# Nanobody substitutions against a Desulfobacteraceae FMN-binding protein

A glutamate in a loop near the target's C-terminus meets both an arginine and a serine of the starting nanobody. The target is an FMN-binding protein from a Desulfobacteraceae bacterium, and the site also takes in the hydrophobic end of a helix and several strands.

Target sequence: MTRIFPDARDYKTVSAPISGNQRKIIEQRLGFGLLPGQQDLFQYFEMTGDTGGVIGTIIAASQKGEYGAVEFVFGLDNSGVIKDIYVQRARERSQSFKDRAFLDLFVGRSLSNCADFTGLYSGEASPGVTAVIRGLVKELVCYETLVLGGDEPAIKGEIHP

Starting nanobody: EVQLVESGGGLVQAGGSLRLSCAASGSISRILASRWYRQAPGKQRELVASIRFDGIINYVDSVKGRFTISRDNAENTLYLQMNSLKPEDTAVYYCWDRIPNDQVKNYWGQGTQVTVSS

Predicted structure:
Amino acid sequence: MTRIFPDARDYKTVSAPISGNQRKIIEQRLGFGLLPGQQDLFQYFEMTGDTGGVIGTIIAASQKGEYGAVEFVFGLDNSGVIKDIYVQRARERSQSFKDRAFLDLFVGRSLSNCADFTGLYSGEASPGVTAVIRGLVKELVCYETLVLGGDEPAIKGEIHP
Amino acid sequence: EVQLVESGGGLVQAGGSLRLSCAASGSISRILASRWYRQAPGKQRELVASIRFDGIINYVDSVKGRFTISRDNAENTLYLQMNSLKPEDTAVYYCWDRIPNDQVKNYWGQGTQVTVSS
Repeated sequence: MTRIFPDARDYKTVSAPISGNQRKIIEQRLGFGLLPGQQDLFQYFEMTGDTGGVIGTIIAASQKGEYGAVEFVFGLDNSGVIKDIYVQRARERSQSFKDRAFLDLFVGRSLSNCADFTGLYSGEASPGVTAVIRGLVKELVCYETLVLGGDEPAIKGEIHP
Repeated sequence: EVQLVESGGGLVQAGGSLRLSCAASGSISRILASRWYRQAPGKQRELVASIRFDGIINYVDSVKGRFTISRDNAENTLYLQMNSLKPEDTAVYYCWDRIPNDQVKNYWGQGTQVTVSS
């Protein structure tokens, strides 16, 4: 956590319950199902700085690769933009998803400014690369829907700042 | 405990303007999303406008171009500027805040009456 937010002085674990309706919304947006362990609760970390204010958010991700789970963490700034990504653990034949040249493709991206995360990567998709991209999109969609209230009732005339 | 208190309602002639405020008090880490709802007599409560911490704003079609939602994060105060008011805007207006103190929870205000006369 402190690697992504070196100025953090503390953190708080926050929980958002997942309703059946919210799960349907998330899975429809993703095009794939959530894991059984993710059916009831979404958890994330709020990072606080010297003044006690929230300086960012940490989300832990786990996504199935070819030889087990690819586990990584990423940080969001207060605008929901990816600040950094760190791979914690993976048992994959190709480890190219750990390269900064790959991970930095997603730094500065958000659901608001990027419609196609897969399209940011132009190389051959190993299972580890695919797992990182899918896991990242999954956790971003979960955060938007469950934390930011993206499951609001339909409102016509969306997106008029 | 978090409390939301609306103000700024009242009686106004059609075509007029009102500005609603919603002050949040208590132990608040931050506000993740805010909404205005309204409920006319004999009708269900309906969403009017929403604003998210990441900057996304939405309006129901019937108020688009006439109402503006905004938030002062330093004062934890939500606003609804209502222009070109119509008799069909008559309702009790409620604010709603989404706050992640320990769990993500939704909080409601008590409501403020808006009456638009023809």

The structures and binding effects described here come from computation, so they are plausible estimates rather than measurements. Numbering runs sequentially along each chain, not by an antibody scheme.

At the start, the binder's Leu32, Arg52 and Arg98 gather around the target helix from Glu144 to Leu148, while the CDR3 backbone pairs with target Ser15. Each mutant is built from and compared with the reference, the best design so far.

## Phenylalanine 53 to arginine, isoleucine 57 to glycine, tyrosine 59 to leucine

This mutant is predicted to bind much more weakly. In the reference, CDR2's Phe53 rests against target Asn78, while Ile57 and Tyr59 graze the target's tail. The mutant has no reliable placement, perhaps because glycine and leucine support CDR2 less well.

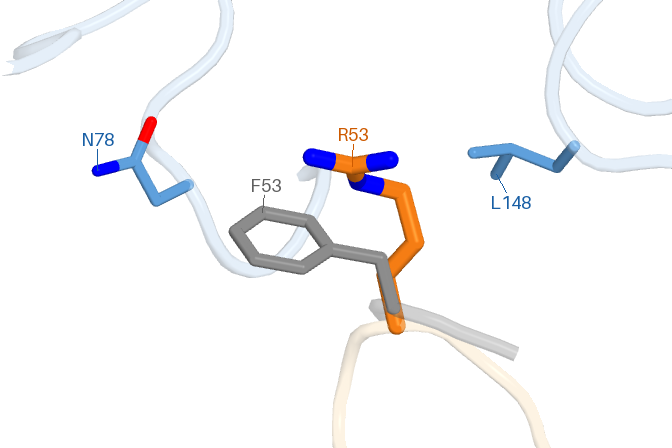
Phenylalanine 53 to arginine, overlaid on the reference pose near target Asn78 and Leu148, with the old side chain gray, the new orange and target residues blue. In every panel, a dashed line is a polar contact in that particular model; the text goes by what most predictions agree on, which may be fewer bonds.

## Serine 29 to histidine, leucine 32 to lysine

The pair is predicted to impair binding severely. Binder Ser29 ordinarily hydrogen-bonds to target Lys12, and Leu32 lies against target Val147 and Leu148. Bringing a charge to that hydrophobic patch may explain why no convincing complex emerges.

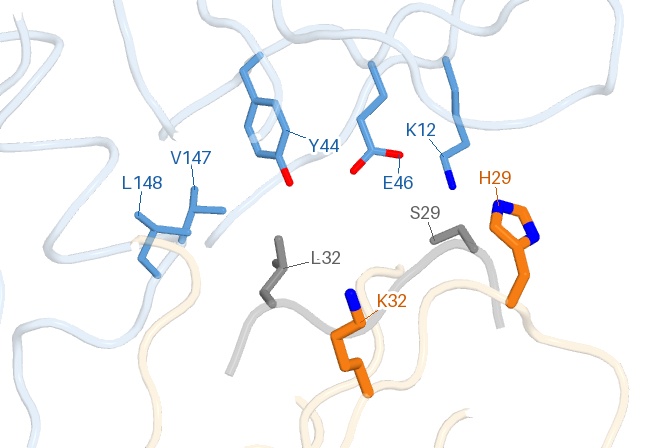
Leucine 32 to lysine and serine 29 to histidine, overlaid near target Lys12, Val147 and Leu148.

## Isoleucine 56 to arginine, arginine 98 to glycine, glutamine 103 to leucine

These substitutions are predicted to be very damaging. Binder Arg98 hydrogen-bonds to the backbone of target Leu146 and Val147, whereas Ile56 and Gln103 hardly reach the target. The mutant's position is uncertain, plausibly because glycine has no side chain to make those bonds.

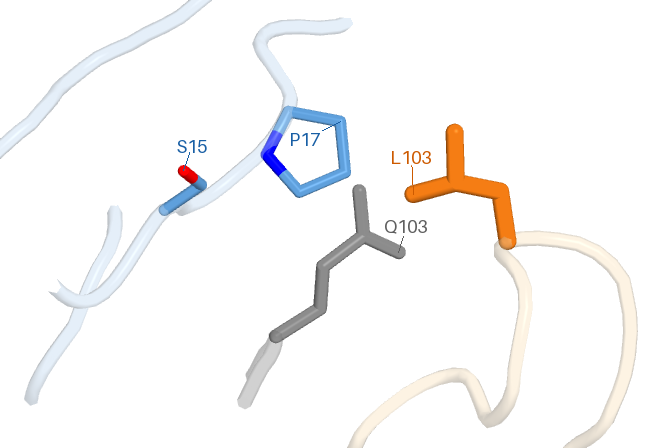
Glutamine 103 to leucine, overlaid near target Ser15 and Pro17.

## Leucine 32 to methionine, arginine 35 to proline, proline 100 to glutamine

Much weaker binding is predicted, with no dependable docking. In the reference, Leu32 meets the target helix, Arg35 forms a salt bridge with target Glu152, and Pro100's backbone bonds to target Lys12. Proline at 35 removes the charge and may also distort the nanobody's strand.

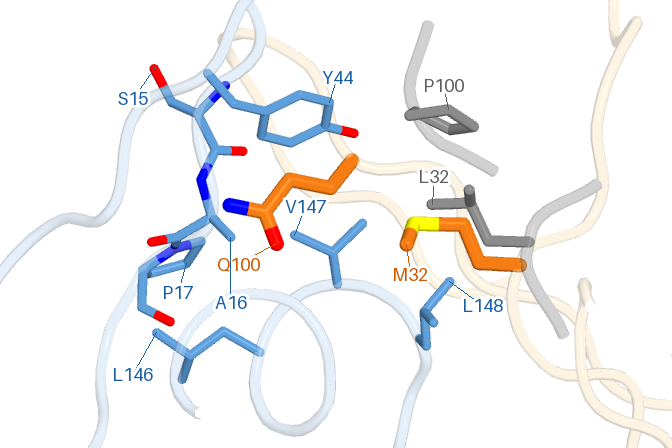
Leucine 32 to methionine and proline 100 to glutamine, overlaid near target Tyr44, Val147 and Leu148.

## Phenylalanine 53 to serine, proline 100 to alanine

This mutant is predicted to bind much more tightly and becomes the reference. Ser53 only brushes target Asn78, where phenylalanine packed, and Leu148. Ala100 gives up proline's backbone bond to target Lys12 and sits lightly against Lys12, Val14, Tyr44 and Glu46.

The binder shifts, and its Arg30 loses a hydrogen bond to target Thr57. These lost contacts do not explain the gain, though smaller side chains may let the loops settle more comfortably.

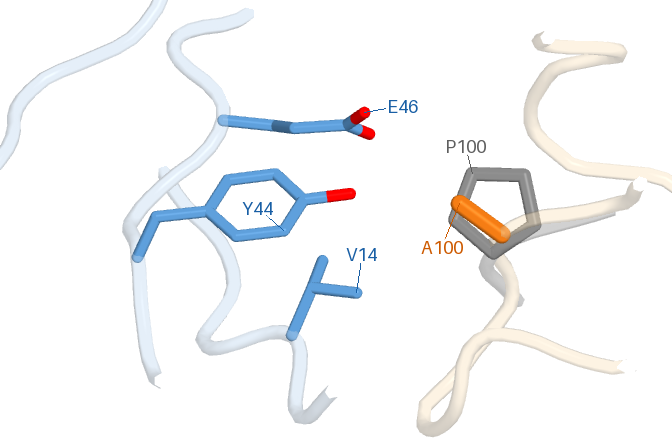
Proline 100 to alanine beside target Val14, Tyr44 and Glu46.

## Alanine 33 to leucine, arginine 52 to serine, aspartate 54 to isoleucine

The combination is predicted to impair binding greatly. Binder Arg52 pairs with target Glu144 and lies along Leu148, Asp54 contacts target Ser79 and Leu148, and Ala33 skims that same leucine. Serine cannot supply the salt bridge, one possible reason the mutant finds no clear orientation.

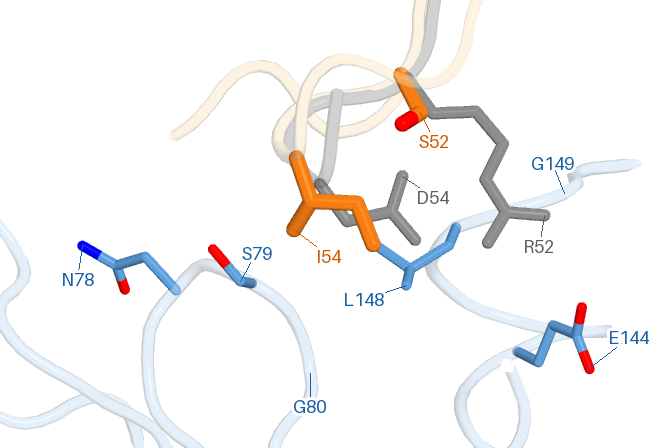
Aspartate 54 to isoleucine and arginine 52 to serine, overlaid near target Ser79, Glu144 and Leu148.

## Asparagine 101 to glycine, aspartate 102 to glutamate, asparagine 106 to aspartate

These CDR3 substitutions are predicted to be highly advantageous, and all pass into the new reference. Locally, little changes: Gly101 grazes the target strand much as asparagine did, Glu102 keeps the backbone pairing with target Ser15, and position 106 still makes no lasting contact.

Elsewhere, framework Tyr37 gains a hydrogen bond to target Glu152, and both Tyr37 and Leu47 now press against that glutamate. Binder Arg98 loses its bond to target Val147's backbone. A more adaptable CDR3 may help the framework engage, but no single substitution can be credited.

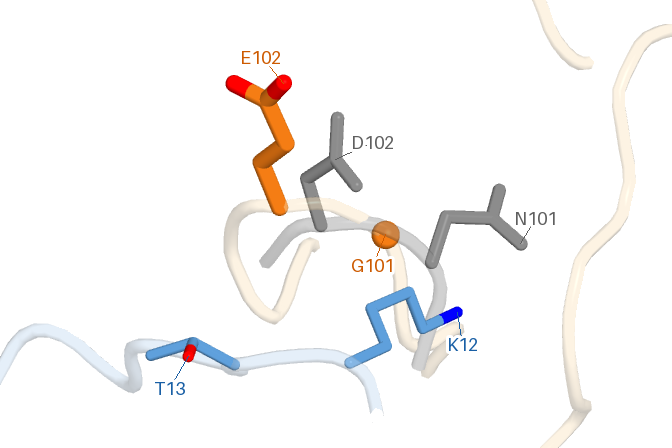
Aspartate 102 to glutamate and asparagine 101 to glycine beside target Lys12 and Thr13.

## Arginine 52 to asparagine, asparagine 58 to tryptophan, arginine 98 to leucine

Binding is predicted to be far weaker, and the arrangement is unresolved. Reference Arg98 now bonds to the backbone of target Thr145 and Leu146 and pairs with Asp151, while binder Asn58 merely brushes target Ile155. Replacing both arginines probably leaves target Glu144 and Asp151 short of positive partners.

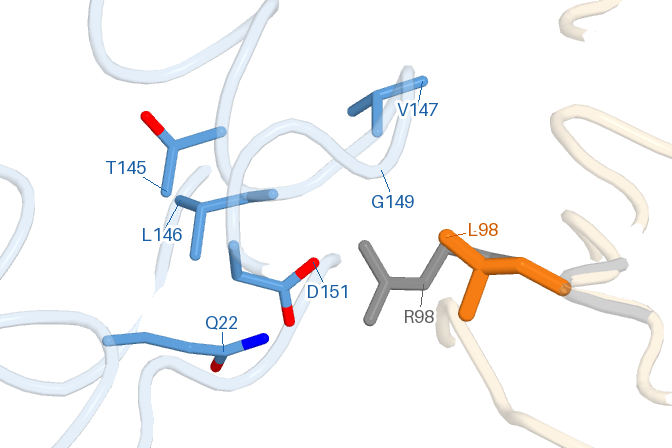
Arginine 98 to leucine, overlaid near target Thr145, Leu146 and Asp151.

## Glycine 55 to isoleucine, arginine 98 to tyrosine

This pair is predicted to be severely damaging and yields no trustworthy complex. Tyrosine lacks the charge that binder Arg98 offers target Asp151 and the helix end. Binder Gly55 has no persistent contact, but a branched residue there could strain the CDR2 turn.

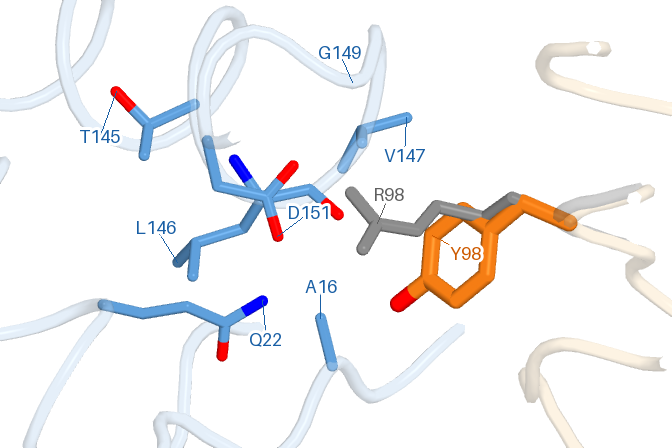
Arginine 98 to tyrosine, overlaid near target Thr145, Leu146 and Asp151.

## Serine 29 to glutamate, alanine 33 to lysine, glycine 101 to aspartate

The mutant is predicted to bind far more weakly. In the reference, Ser29 bonds to target Lys12, Gly101 skims the same strand, and Ala33 just reaches target Val147 to Gly149. Larger, charged residues may crowd these spots, although the mutant's own contacts cannot be assigned reliably.

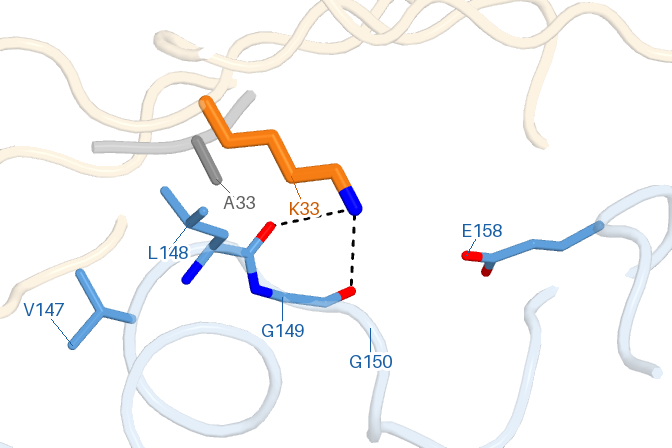
Alanine 33 to lysine near target Val147, Leu148 and Gly149.

## Glycine 55 to leucine, isoleucine 56 to threonine

These substitutions are predicted to impair binding, though less drastically. Binder position 55 stays clear of the target, and Thr56 loses isoleucine's faint contact with target Ser112. That explains little, and the CDR2 turn may simply prefer glycine.

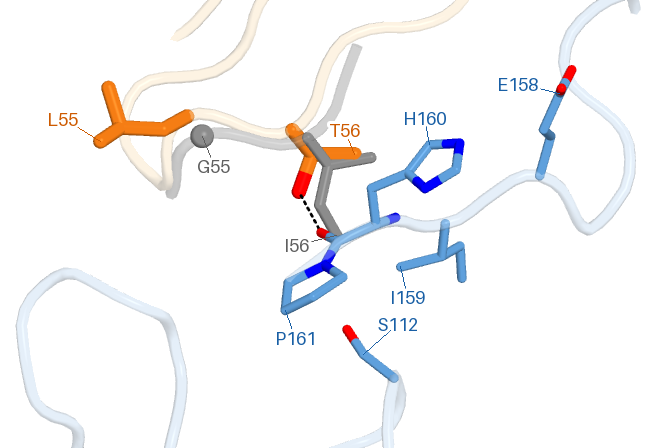
Isoleucine 56 to threonine and glycine 55 to leucine near target Ser112 and Glu158 to Pro161.

## Arginine 30 to leucine, leucine 32 to asparagine, alanine 33 to serine

A large loss of binding is predicted for this CDR1 mutant, whose placement is unclear. Binder Arg30 pairs with target Glu46 and leans on Val54, while Leu32 covers target Val147 with Ala33 alongside. Removing the charge and making the hydrophobic contact polar could both contribute.

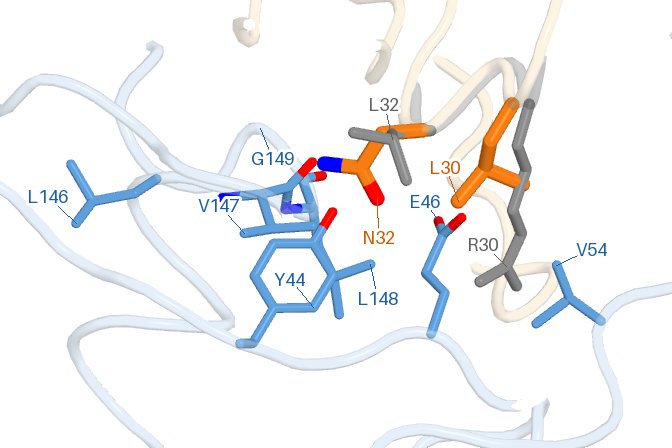
Leucine 32 to asparagine and arginine 30 to leucine, overlaid near target Glu46, Val54 and Val147.

## Serine 50 to proline, arginine 98 to serine, glycine 101 to asparagine

Together these are predicted to be very damaging, leaving no well-defined complex. Binder Ser50 and Gly101 touch the target only lightly, but serine at 98 is presumably too short to replace arginine at the helix end. Proline may also disturb the strand leading into CDR2.

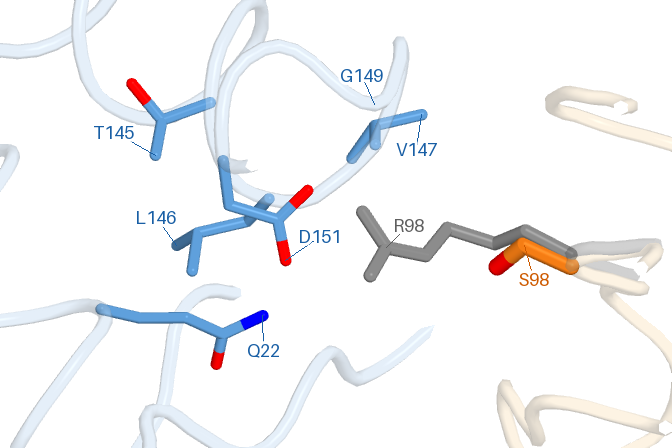
Arginine 98 to serine, overlaid near target Thr145, Leu146 and Asp151.

## Asparagine 58 to tyrosine, glutamine 103 to leucine

The pair is predicted to be tolerated, with binding about unchanged. Both original residues make only glancing contacts. Tyr58 now rests on target Ala154 and Ile155 and hydrogen-bonds to Ala154's backbone, while Leu103 settles against target Ser15. The added contact brings no evident benefit, and neither substitution is kept.

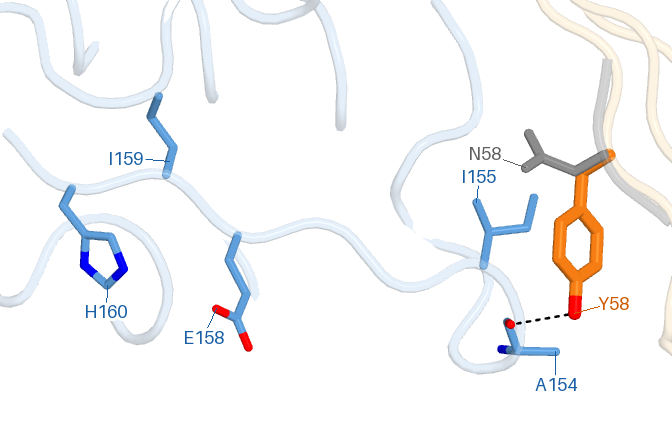
Asparagine 58 to tyrosine beside target Ala154 and Ile155.

## Arginine 52 to isoleucine, isoleucine 56 to phenylalanine

Predicted binding falls sharply, and the mutant cannot be placed with confidence. Isoleucine at 52 might still cover target Leu148 but cannot pair with Glu144. Phenylalanine also adds bulk where binder Ile56 just reaches target Ser112.

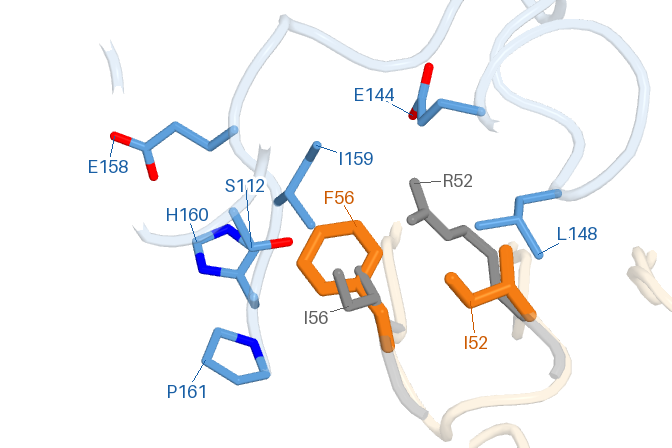
Arginine 52 to isoleucine and isoleucine 56 to phenylalanine, overlaid near target Ser112, Glu144 and Leu148.

## Alanine 100 to isoleucine, valine 104 to leucine

This mutant is predicted to bind much more weakly. Ile100 presses on target Lys12, Val14 and Glu46, which alanine only grazed. Leu104 meets target Val14 but loses valine's backbone pairing with Ser15 and contact with Ala16.

The binder shifts, gaining hydrogen bonds from Arg30 to target Asn78 and from Gly101 to target Lys12. However, its Tyr37 leaves target Glu152 and its Arg98 loses the bond to target Thr145. Extra bulk in CDR3 seems to lever the binder out of a better position.

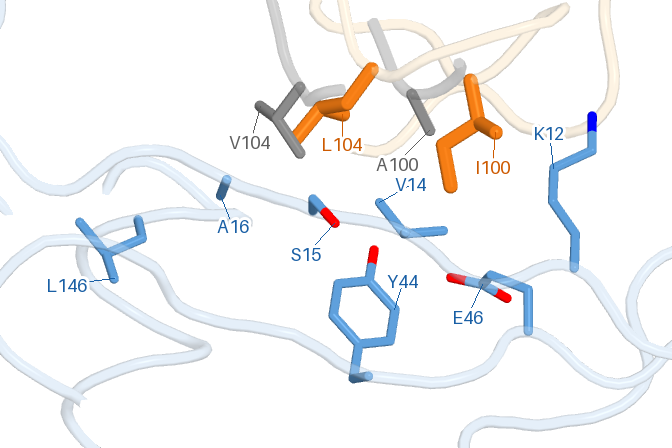
Valine 104 to leucine and alanine 100 to isoleucine beside target Lys12, Val14, Ser15 and Glu46.

## Leucine 32 to isoleucine, arginine 52 to valine

These substitutions are predicted to impair binding heavily, with no credible docking. Valine cannot reproduce binder Arg52's salt bridge to target Glu144, and isoleucine may fit target Val147 less well than leucine does. The two effects cannot be separated.

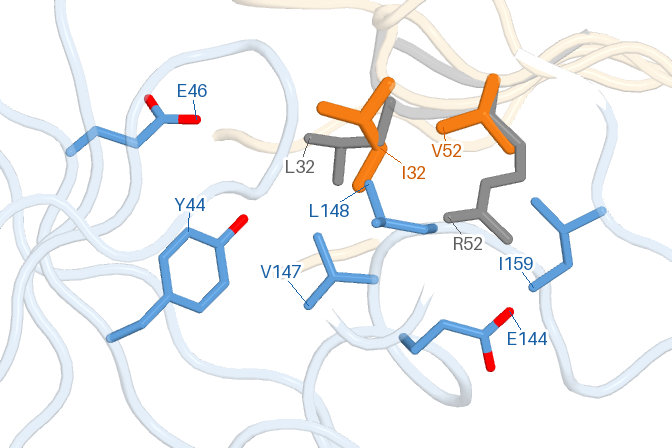
Leucine 32 to isoleucine and arginine 52 to valine, overlaid near target Glu144, Val147 and Leu148.

## The final design and what the target favors

The best design carries phenylalanine 53 to serine, proline 100 to alanine, asparagine 101 to glycine, aspartate 102 to glutamate and asparagine 106 to aspartate. It is predicted to bind far more tightly than the start, through a confidently modelled interface.

Final sequence: EVQLVESGGGLVQAGGSLRLSCAASGSISRILASRWYRQAPGKQRELVASIRSDGIINYVDSVKGRFTISRDNAENTLYLQMNSLKPEDTAVYYCWDRIAGEQVKDYWGQGTQVTVSS

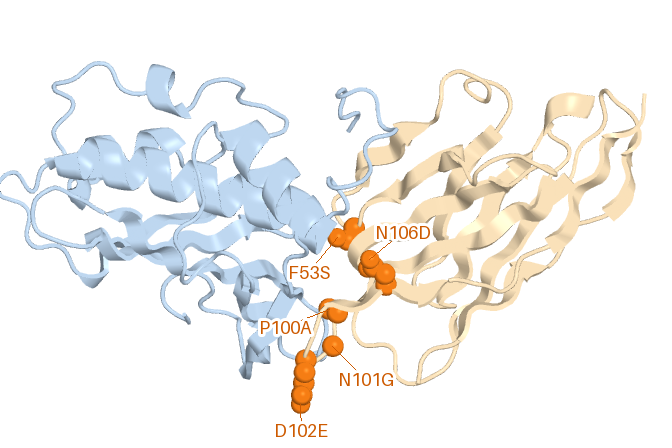
The final complex, with the target pale blue, the binder pale orange and side chains that differ from the start as orange spheres.

The predictions favor binder arginines facing the target's acidic residues: Arg30 at Glu46, Arg35 at Asp151 and Glu152, Arg52 at Glu144, and Arg98 at Asp151 and the helix backbone. They also favor hydrophobic Leu32 on target Val147, framework Tyr37 and Leu47 around target Glu152, and backbone pairing of Glu102 and Val104 with target Ser15.

Every mutant combines substitutions, so preferences at single positions remain inferences. Small residues appear best at binder positions 33, 53, 100 and 101, with glycine at 55, while 58 and 103 accept some change. The predictions argue against replacing the interface arginines, making position 32 polar, putting proline into strands, or adding bulk at 100 and 104.